Mutating a minibinder against a Rieske domain protein

The target is a Rieske 2Fe-2S domain-containing protein from Gammaproteobacteria.

Target sequence: MTIICSIADLSEGQPKIIEVAGMGSLIVLLKRGQTQVFKNRCPHANARLNADSDNILAYDEYHIYCQLHGAQFDPYTGQCVLGPCRGQGLTRLSSAVEKGLVVLKDFDQPDIV

Starting binder sequence: GLVPDKPMEMNVQYDKERNVFPIFLWLYIEEDDTEEEIEEIDRILKEAGEELAEFLLRNNPDIESIELTAPSPGVGRLRIRLRRKR

A model of the two together, with the target as the first chain:
């Protein structure tokens, strides 16, 4: 179990970039009482989404977007909904909130079918 | 055919903290596109971006500057900085 952050560090609907030892750069999002964790890697260019700044919330205040090439991703699933990423998406990691902490689950390493 | 029509698509964003509008333009690159075809795609995007930048600057006095870049093949980006209001 890897601790990512306190839920108190998150603002509703605002994605946060967090560096986690052994896991690299992650995106953490609190939305409607749920937390989602994604790898901070844009599938089209295999680059971090925060190319210019750490604010990767799209102008519609709903989607996550890549600052390098403008792709937008669903905040719950990570699926690409706009941009040159054709049916790809962010890699979502299994997470939970335990005692106010956002944590990764132990078996979200090798993916599996 | 269906593949020769490569629609140009666009996404407009706003960076409130920096008062910048990034506009992204892209064309799709296919796995079998040649190097020459990709170069033509990037030329089309550059020309479209330059025309858009010229139009915006001419018609919007609140724009301080526009930077046009090509962050990856098949993608163009304009970064439109607005003048501060005060």
């Amino acid at each position: 179990m890897t601790i990512i952050c306190s839920i108190a560090d998150l603002s509703e609907g605002q994605p946060k970039i967090i560096e986690v030892a052994g896991m690299g750069s992650l995106i953490v999002l609190l939305k409607r009482g749920q937390t989602q964790v994604f790898k901070n890697r844009c599938p089209h260019a295999n680059a971090r989404l925060n190319a210019d700044s750490d604010n990767i919330l799209a102008y519609d205040e709903y989607h996550i977007y890549c600052q390098l090439h403008g792709a937008q991703f669903d905040p719950y699933t990570g699926q690409c909904v706009l941009g040159p990423c054709r049916g790809q998406g962010l890699t979502r990691l299994s997470s939970a909130v335990e005692k106010g902490l956002v944590v990764l689950k132990d078996f979200d390493q090798p993916d599996i079918v | 055919g269906l593949v020769p029509d490569k629609p140009m698509e666009m996404n407009v964003q706003y960076d409130k903290e920096r008062n910048v509008f990034p506009i992204f333009l892209w064309l799709y690159i296919e796995e079998d596109d040649t190097e020459e075809e990709i170069e033509e795609i990037d030329r089309i995007l550059k020309e479209a971006g330059e025309e858009l930048a010229e139009f915006l600057l001419r018609n919007n006095p609140d724009i301080e500057s526009i930077e046009l870049t090509a962050p990856s093949p098949g993608v163009g980006r304009l970064r439109i900085r607005l003048r501060r209001k005060r």

Every structure and outcome below is a computed prediction, and none has been measured in a laboratory.

The first candidate makes the mutation V75→Q in the binder's fourth strand, and it ranks worse than the starting design. Valine rests against the target's H69 and P84. Glutamine keeps those contacts and adds hydrogen bonds to the target's H44 and H69, while binder Y28 loses touch with P84. The new bonds may not repay the cost of taking a polar amide out of water.

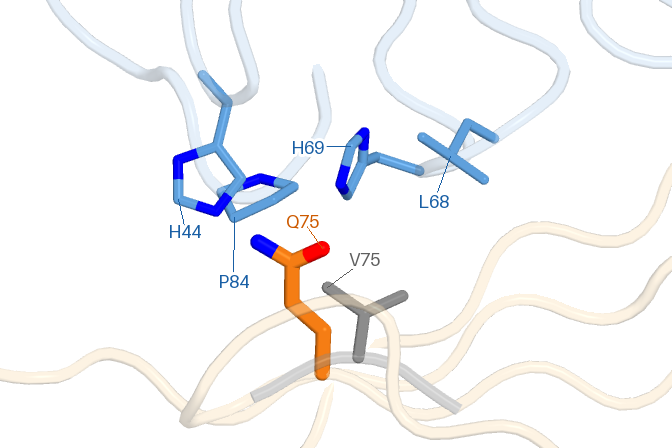
V75→Q, with the old side chain in gray, the new one in orange, and target residues H44, L68, H69 and P84 in blue. In every panel, a dashed line is a polar contact in that particular model; some don't hold up in repeat predictions, and the text doesn't count them.

With V75→N at the same position, predicted affinity decreases sharply. The binder can no longer be placed reliably on the target, so there are no new contacts to read. Both amides fall short of valine, which suggests that this spot prefers a nonpolar side chain.

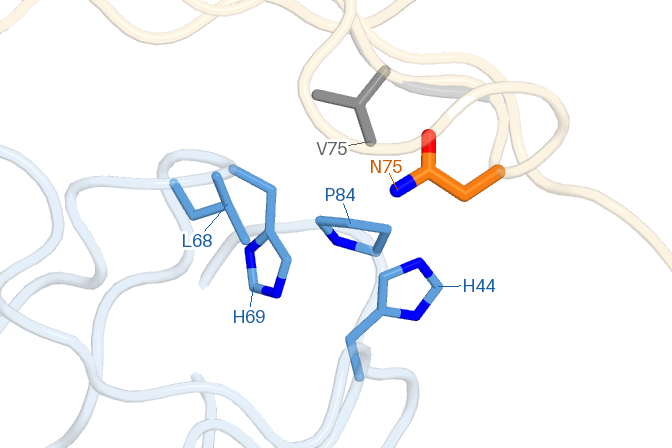
V75→N, laid onto the earlier design's pose, near target H44, L68, H69 and P84.

Pairing F24→L in the second strand with S72→A in a loop gives a candidate that ranks far worse. Binder F24 lies against the target's Y65 and its stretch from Q67 to G70, whereas S72 only grazes target H44. The variant has no trustworthy binding mode. Losing the broad aromatic ring seems the likelier cause, though this candidate cannot separate the mutations.

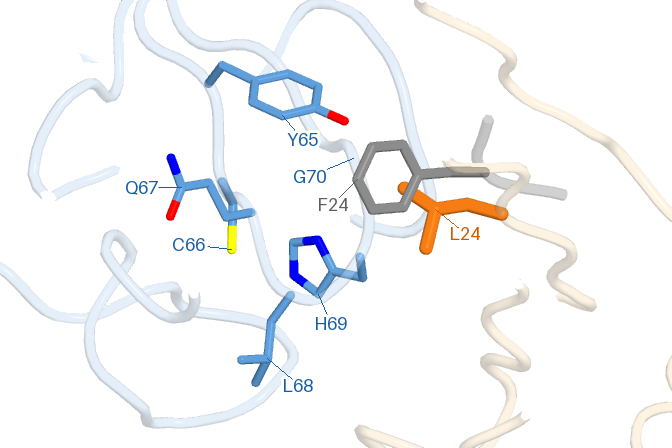
F24→L beside target residues Y65 through G70.

Q13→Y, in the first strand, sends computed binding far down. Glutamine fits against the target's A58 and Y65 and forms a hydrogen bond with the backbone of target Y59. With tyrosine the placement becomes uncertain, perhaps because a rigid, bulky ring cannot reproduce that bond in the same space.

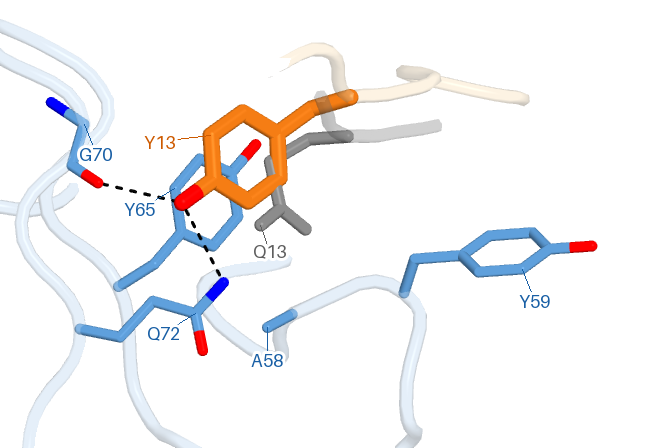
Q13→Y with target A58, Y59, Y65, G70 and Q72.

The next candidate carries I23→V in the second strand and ranks better. Neither side chain makes lasting contact with the target, although the backbone of binder I29 gains a hydrogen bond to target R86. The smaller residue may let the strand settle differently, but the contacts offer no direct explanation. This candidate becomes the running best.

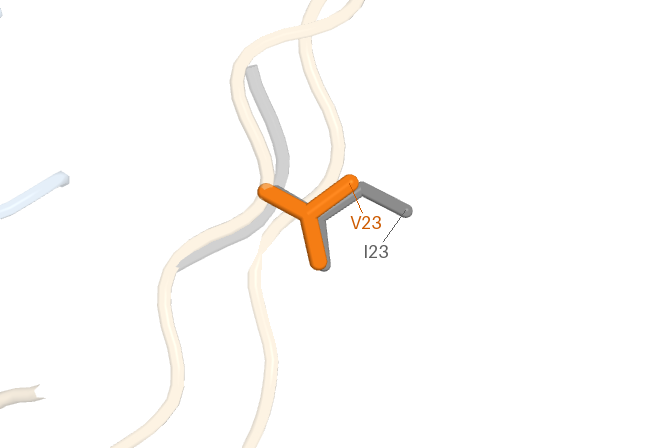
I23→V, with no target residue close enough to draw.

When F24→V is combined with R77→I in the fourth strand, predicted affinity decreases greatly. Binder R77 normally forms a salt bridge with target D52 and a hydrogen bond to the backbone of target Q67. Isoleucine's side chain can make neither, and valine offers much less surface than phenylalanine. No dependable complex emerges, and either mutation could be responsible.

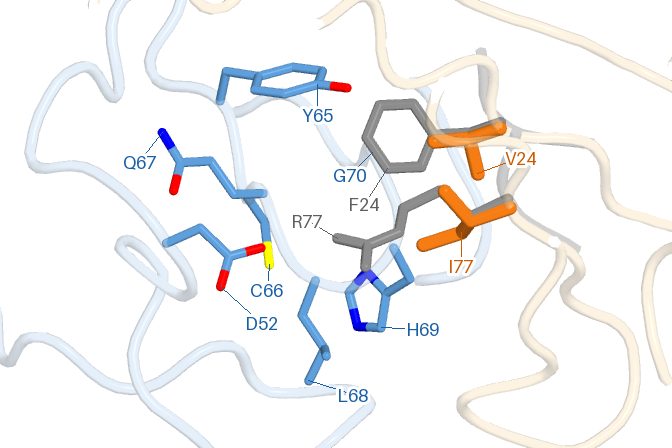
F24→V and R77→I with target D52 and Y65 through G70.

A candidate with Y14→R, in the first strand, ranks far worse than the running best. Arginine still touches target Y59, as tyrosine does, but binder N11 and Q13 lose their hydrogen bonds to target Q72, and binder I29 loses its bond to target R86. An aromatic ring may be the better partner for Y59, though the contacts do not fully explain so large a drop.

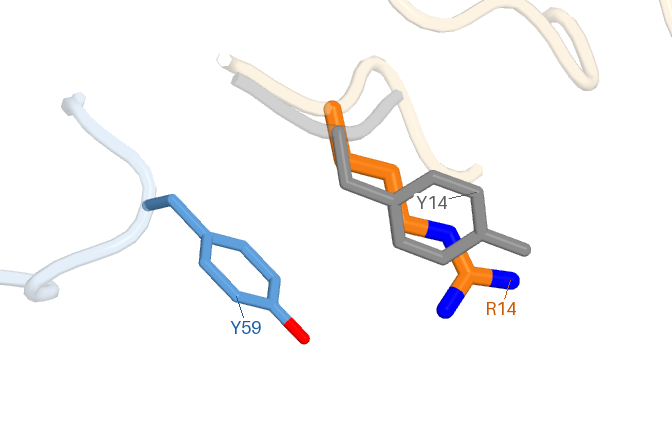
Y14→R next to target Y59.

After W26→R in the second strand, computed binding goes down steeply. Tryptophan covers the target's L82, G83 and P84, a largely nonpolar patch suited to a wide, flat ring. A flexible, charged arginine is probably a poor substitute there, and the prediction no longer settles on a credible arrangement.

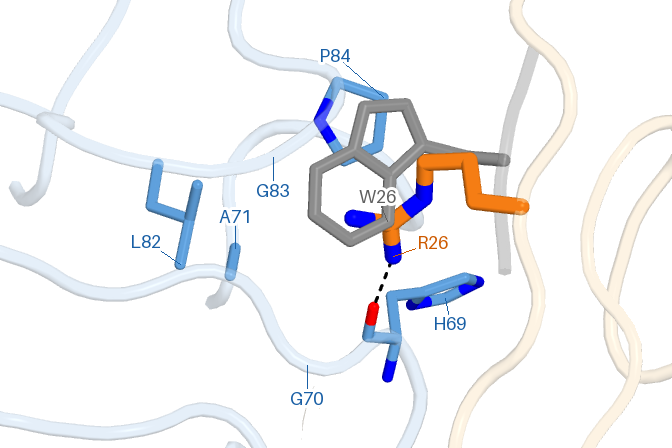
W26→R among target H69, G70, A71, L82, G83 and P84.

P22→R also lies in the second strand, and predicted affinity increases. Proline has no regular partner on the target. Arginine reaches along the target's D52 and Q67, making a salt bridge with D52 and a hydrogen bond with Y65. Binder D15 and R18 also engage target S53, and binder R77 meets target L68, although the bonds from binder Q13 to target Q72 and binder I29 to target R86 disappear. Charge pairing plausibly helps, as may removing a proline from a strand. R22 joins V23 in the running best.

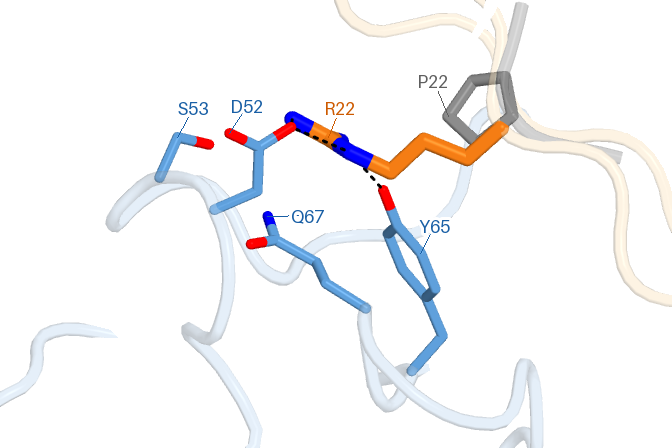
P22→R with target D52, S53, Y65 and Q67.

L2→P, in a loop near the binder's amino terminus, leaves the ranking about the same. Neither residue consistently touches the target, which fits the lack of effect. The mutation is not carried forward.

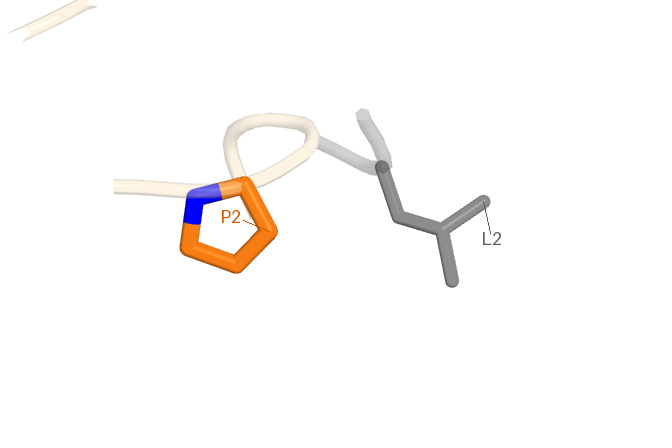
L2→P, with the old binder laid onto the new pose and no target residue near enough to draw.

Swapping one positive side chain for another, R22→K, makes computed binding go down. Lysine keeps the salt bridge to target D52 but gives up the hydrogen bond to target Y65 and the close fit against D52 and Q67. The neighboring contacts that arrived with R22 vanish too. Charge alone appears insufficient, and arginine's flat guanidinium group probably matters for its shape and hydrogen bonding.

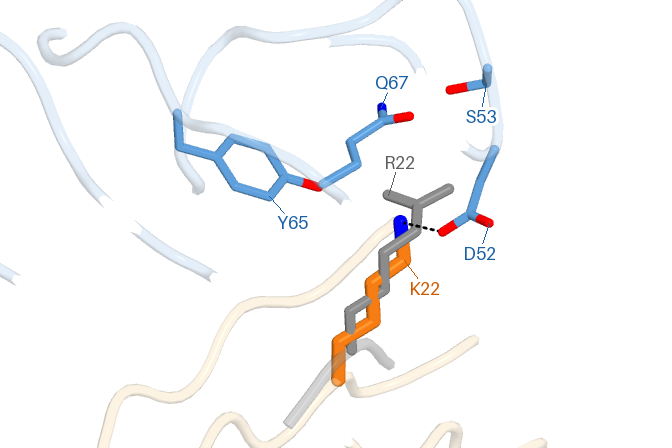
R22→K with target D52, S53, Y65 and Q67.

The adjacent fourth-strand mutations G76→V and R77→I together rank far worse. Position 76 has no steady partner on the target before or after. Isoleucine at 77 merely brushes the target's Q67 and L68, losing the backbone hydrogen bond and the salt bridge to target D52, while binder R18, R22 and R79 lose some contact. That could account for the result, but valine may also strain a backbone suited to glycine.

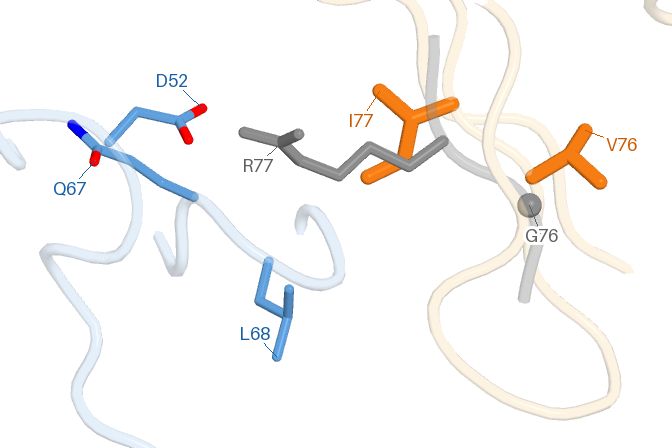
G76→V and R77→I near target D52, Q67 and L68.

F24→Y adds a hydroxyl to the second-strand ring, and predicted affinity decreases. Tyrosine keeps phenylalanine's contacts and gains a hydrogen bond to the backbone of target Q67, but binder V75 loses contact with target H69. Accommodating the hydroxyl may cost more than its bond returns.

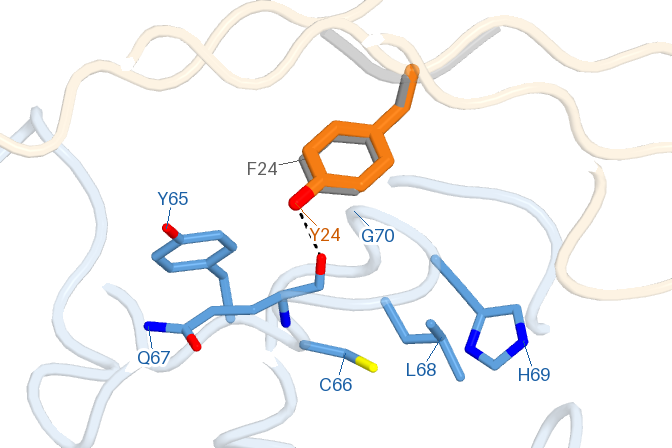
F24→Y beside target residues Y65 through G70.

Tried alone, F24→L ranks far worse than the running best. The ring's contacts with the target's Y65 and Q67 through G70 give way to an unreliable placement, so leucine does this damage even without S72→A. Since tyrosine is the milder setback, the site seems to need an aromatic ring, preferably one without a polar tip.

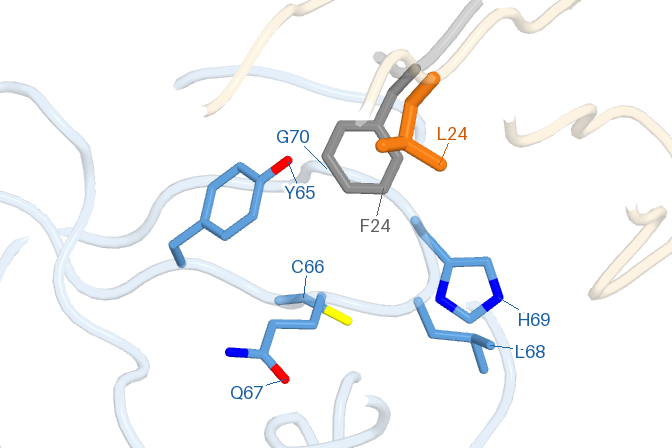
F24→L with target Y65, C66, Q67, L68, H69 and G70.

Another candidate combines F21→L in the second strand with S72→D in a loop, and computed binding goes up. Position 21 makes no persistent target contact in either form. Serine at 72 only skims target H69 in the running best, whereas aspartate sits against the target's H44 and H69 and hydrogen-bonds to H44. A carboxylate is a good acceptor for a histidine NH, making this a plausible explanation, but neither mutation is tested alone. Both enter the running best.

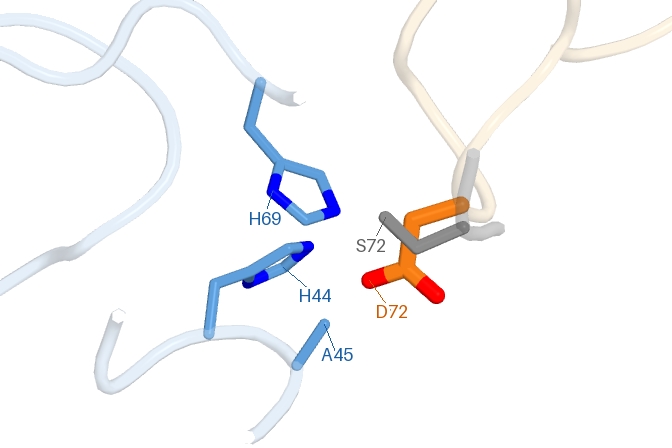
S72→D with target H44, A45 and H69.

With Y14→R in the first strand and V75→T in the fourth, predicted affinity decreases sharply. Arginine again stays against target Y59, while threonine loses valine's contact with target H69. Binder N11 gains contacts with the target's G70, Q72 and L82, but binder R22, Y28 and P71 lose their close fit with target D52, P84 and L68, respectively. Y14→R has already fared badly alone, so threonine's share is unclear from this pair.

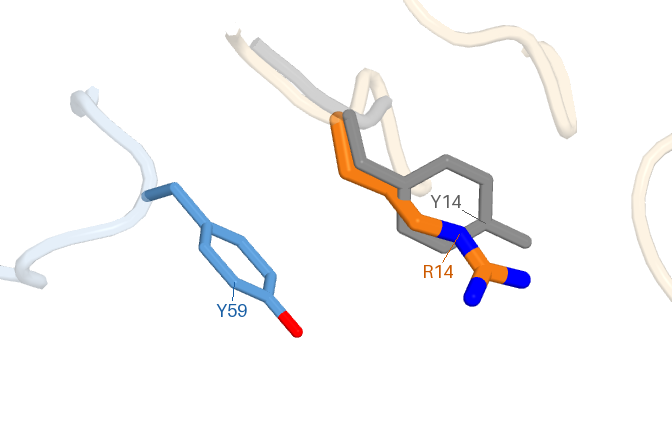
Y14→R alongside target Y59.

V75→T by itself also ranks far worse. Threonine is nearly valine's shape, with a hydroxyl replacing a methyl, yet it holds no stable contact with the target. Binder N11 makes the same gains, while binder Y14 leaves target Y59, R22 fits less closely against target D52, and W26 loses a hydrogen bond to the backbone of target H69. Together with glutamine and asparagine, this points to polarity more than size as the problem at position 75.

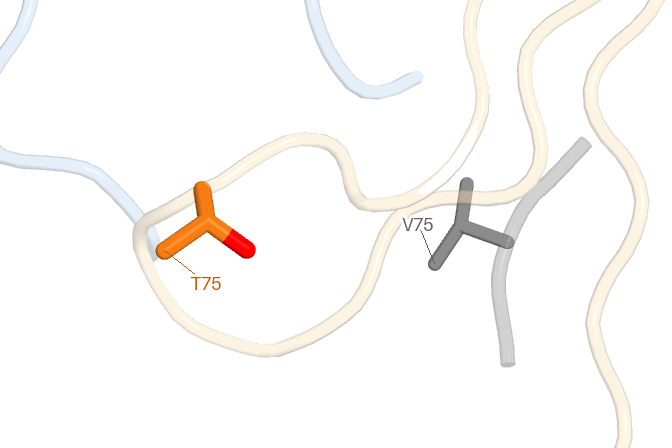
V75→T, with the old binder laid onto the new pose and no target residue within drawing range.

The best design overall carries F21→L, P22→R, I23→V and S72→D. It ranks far better than the start, and its interface is predicted with confidence.

Final binder sequence: GLVPDKPMEMNVQYDKERNVLRVFLWLYIEEDDTEEEIEEIDRILKEAGEELAEFLLRNNPDIESIELTAPDPGVGRLRIRLRRKR

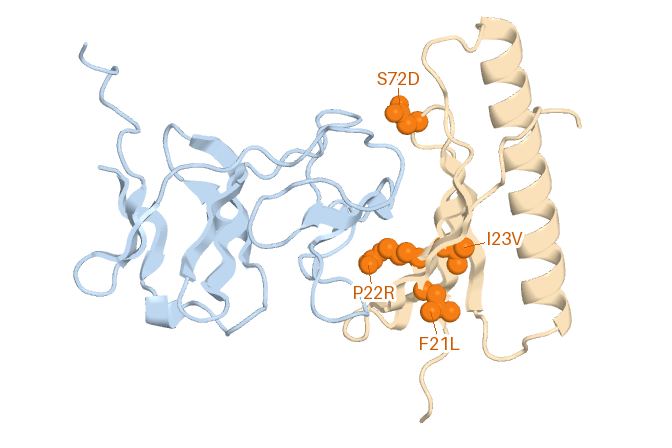
The whole final complex, with the target in pale blue, the binder in pale orange, and side chains that differ from the start as orange spheres.

For this target, the predictions favor a binder with an aromatic, nonpolar center: phenylalanine at 24 against the target's Y65 and Q67 through G70, tryptophan at 26 over the target's L82 through P84, and valine at 75 beside target H69. On the first strand, they favor keeping glutamine at 13 and tyrosine at 14, both next to target Y59.

Around that center, they favor well-matched polar groups. Arginine at 22 does better than proline or lysine near target D52. Arginine at 77 and aspartate at 72, the latter facing the target's H44 and H69, also look useful, though both were changed only alongside other mutations, as was position 21. Valine at 23 helps without steady target contact. The changes to avoid are polar residues at 75, aliphatic residues or tyrosine at 24, tyrosine at 13, and arginine at 14 or 26. An added hydrogen bond in the nonpolar center does not by itself increase predicted affinity.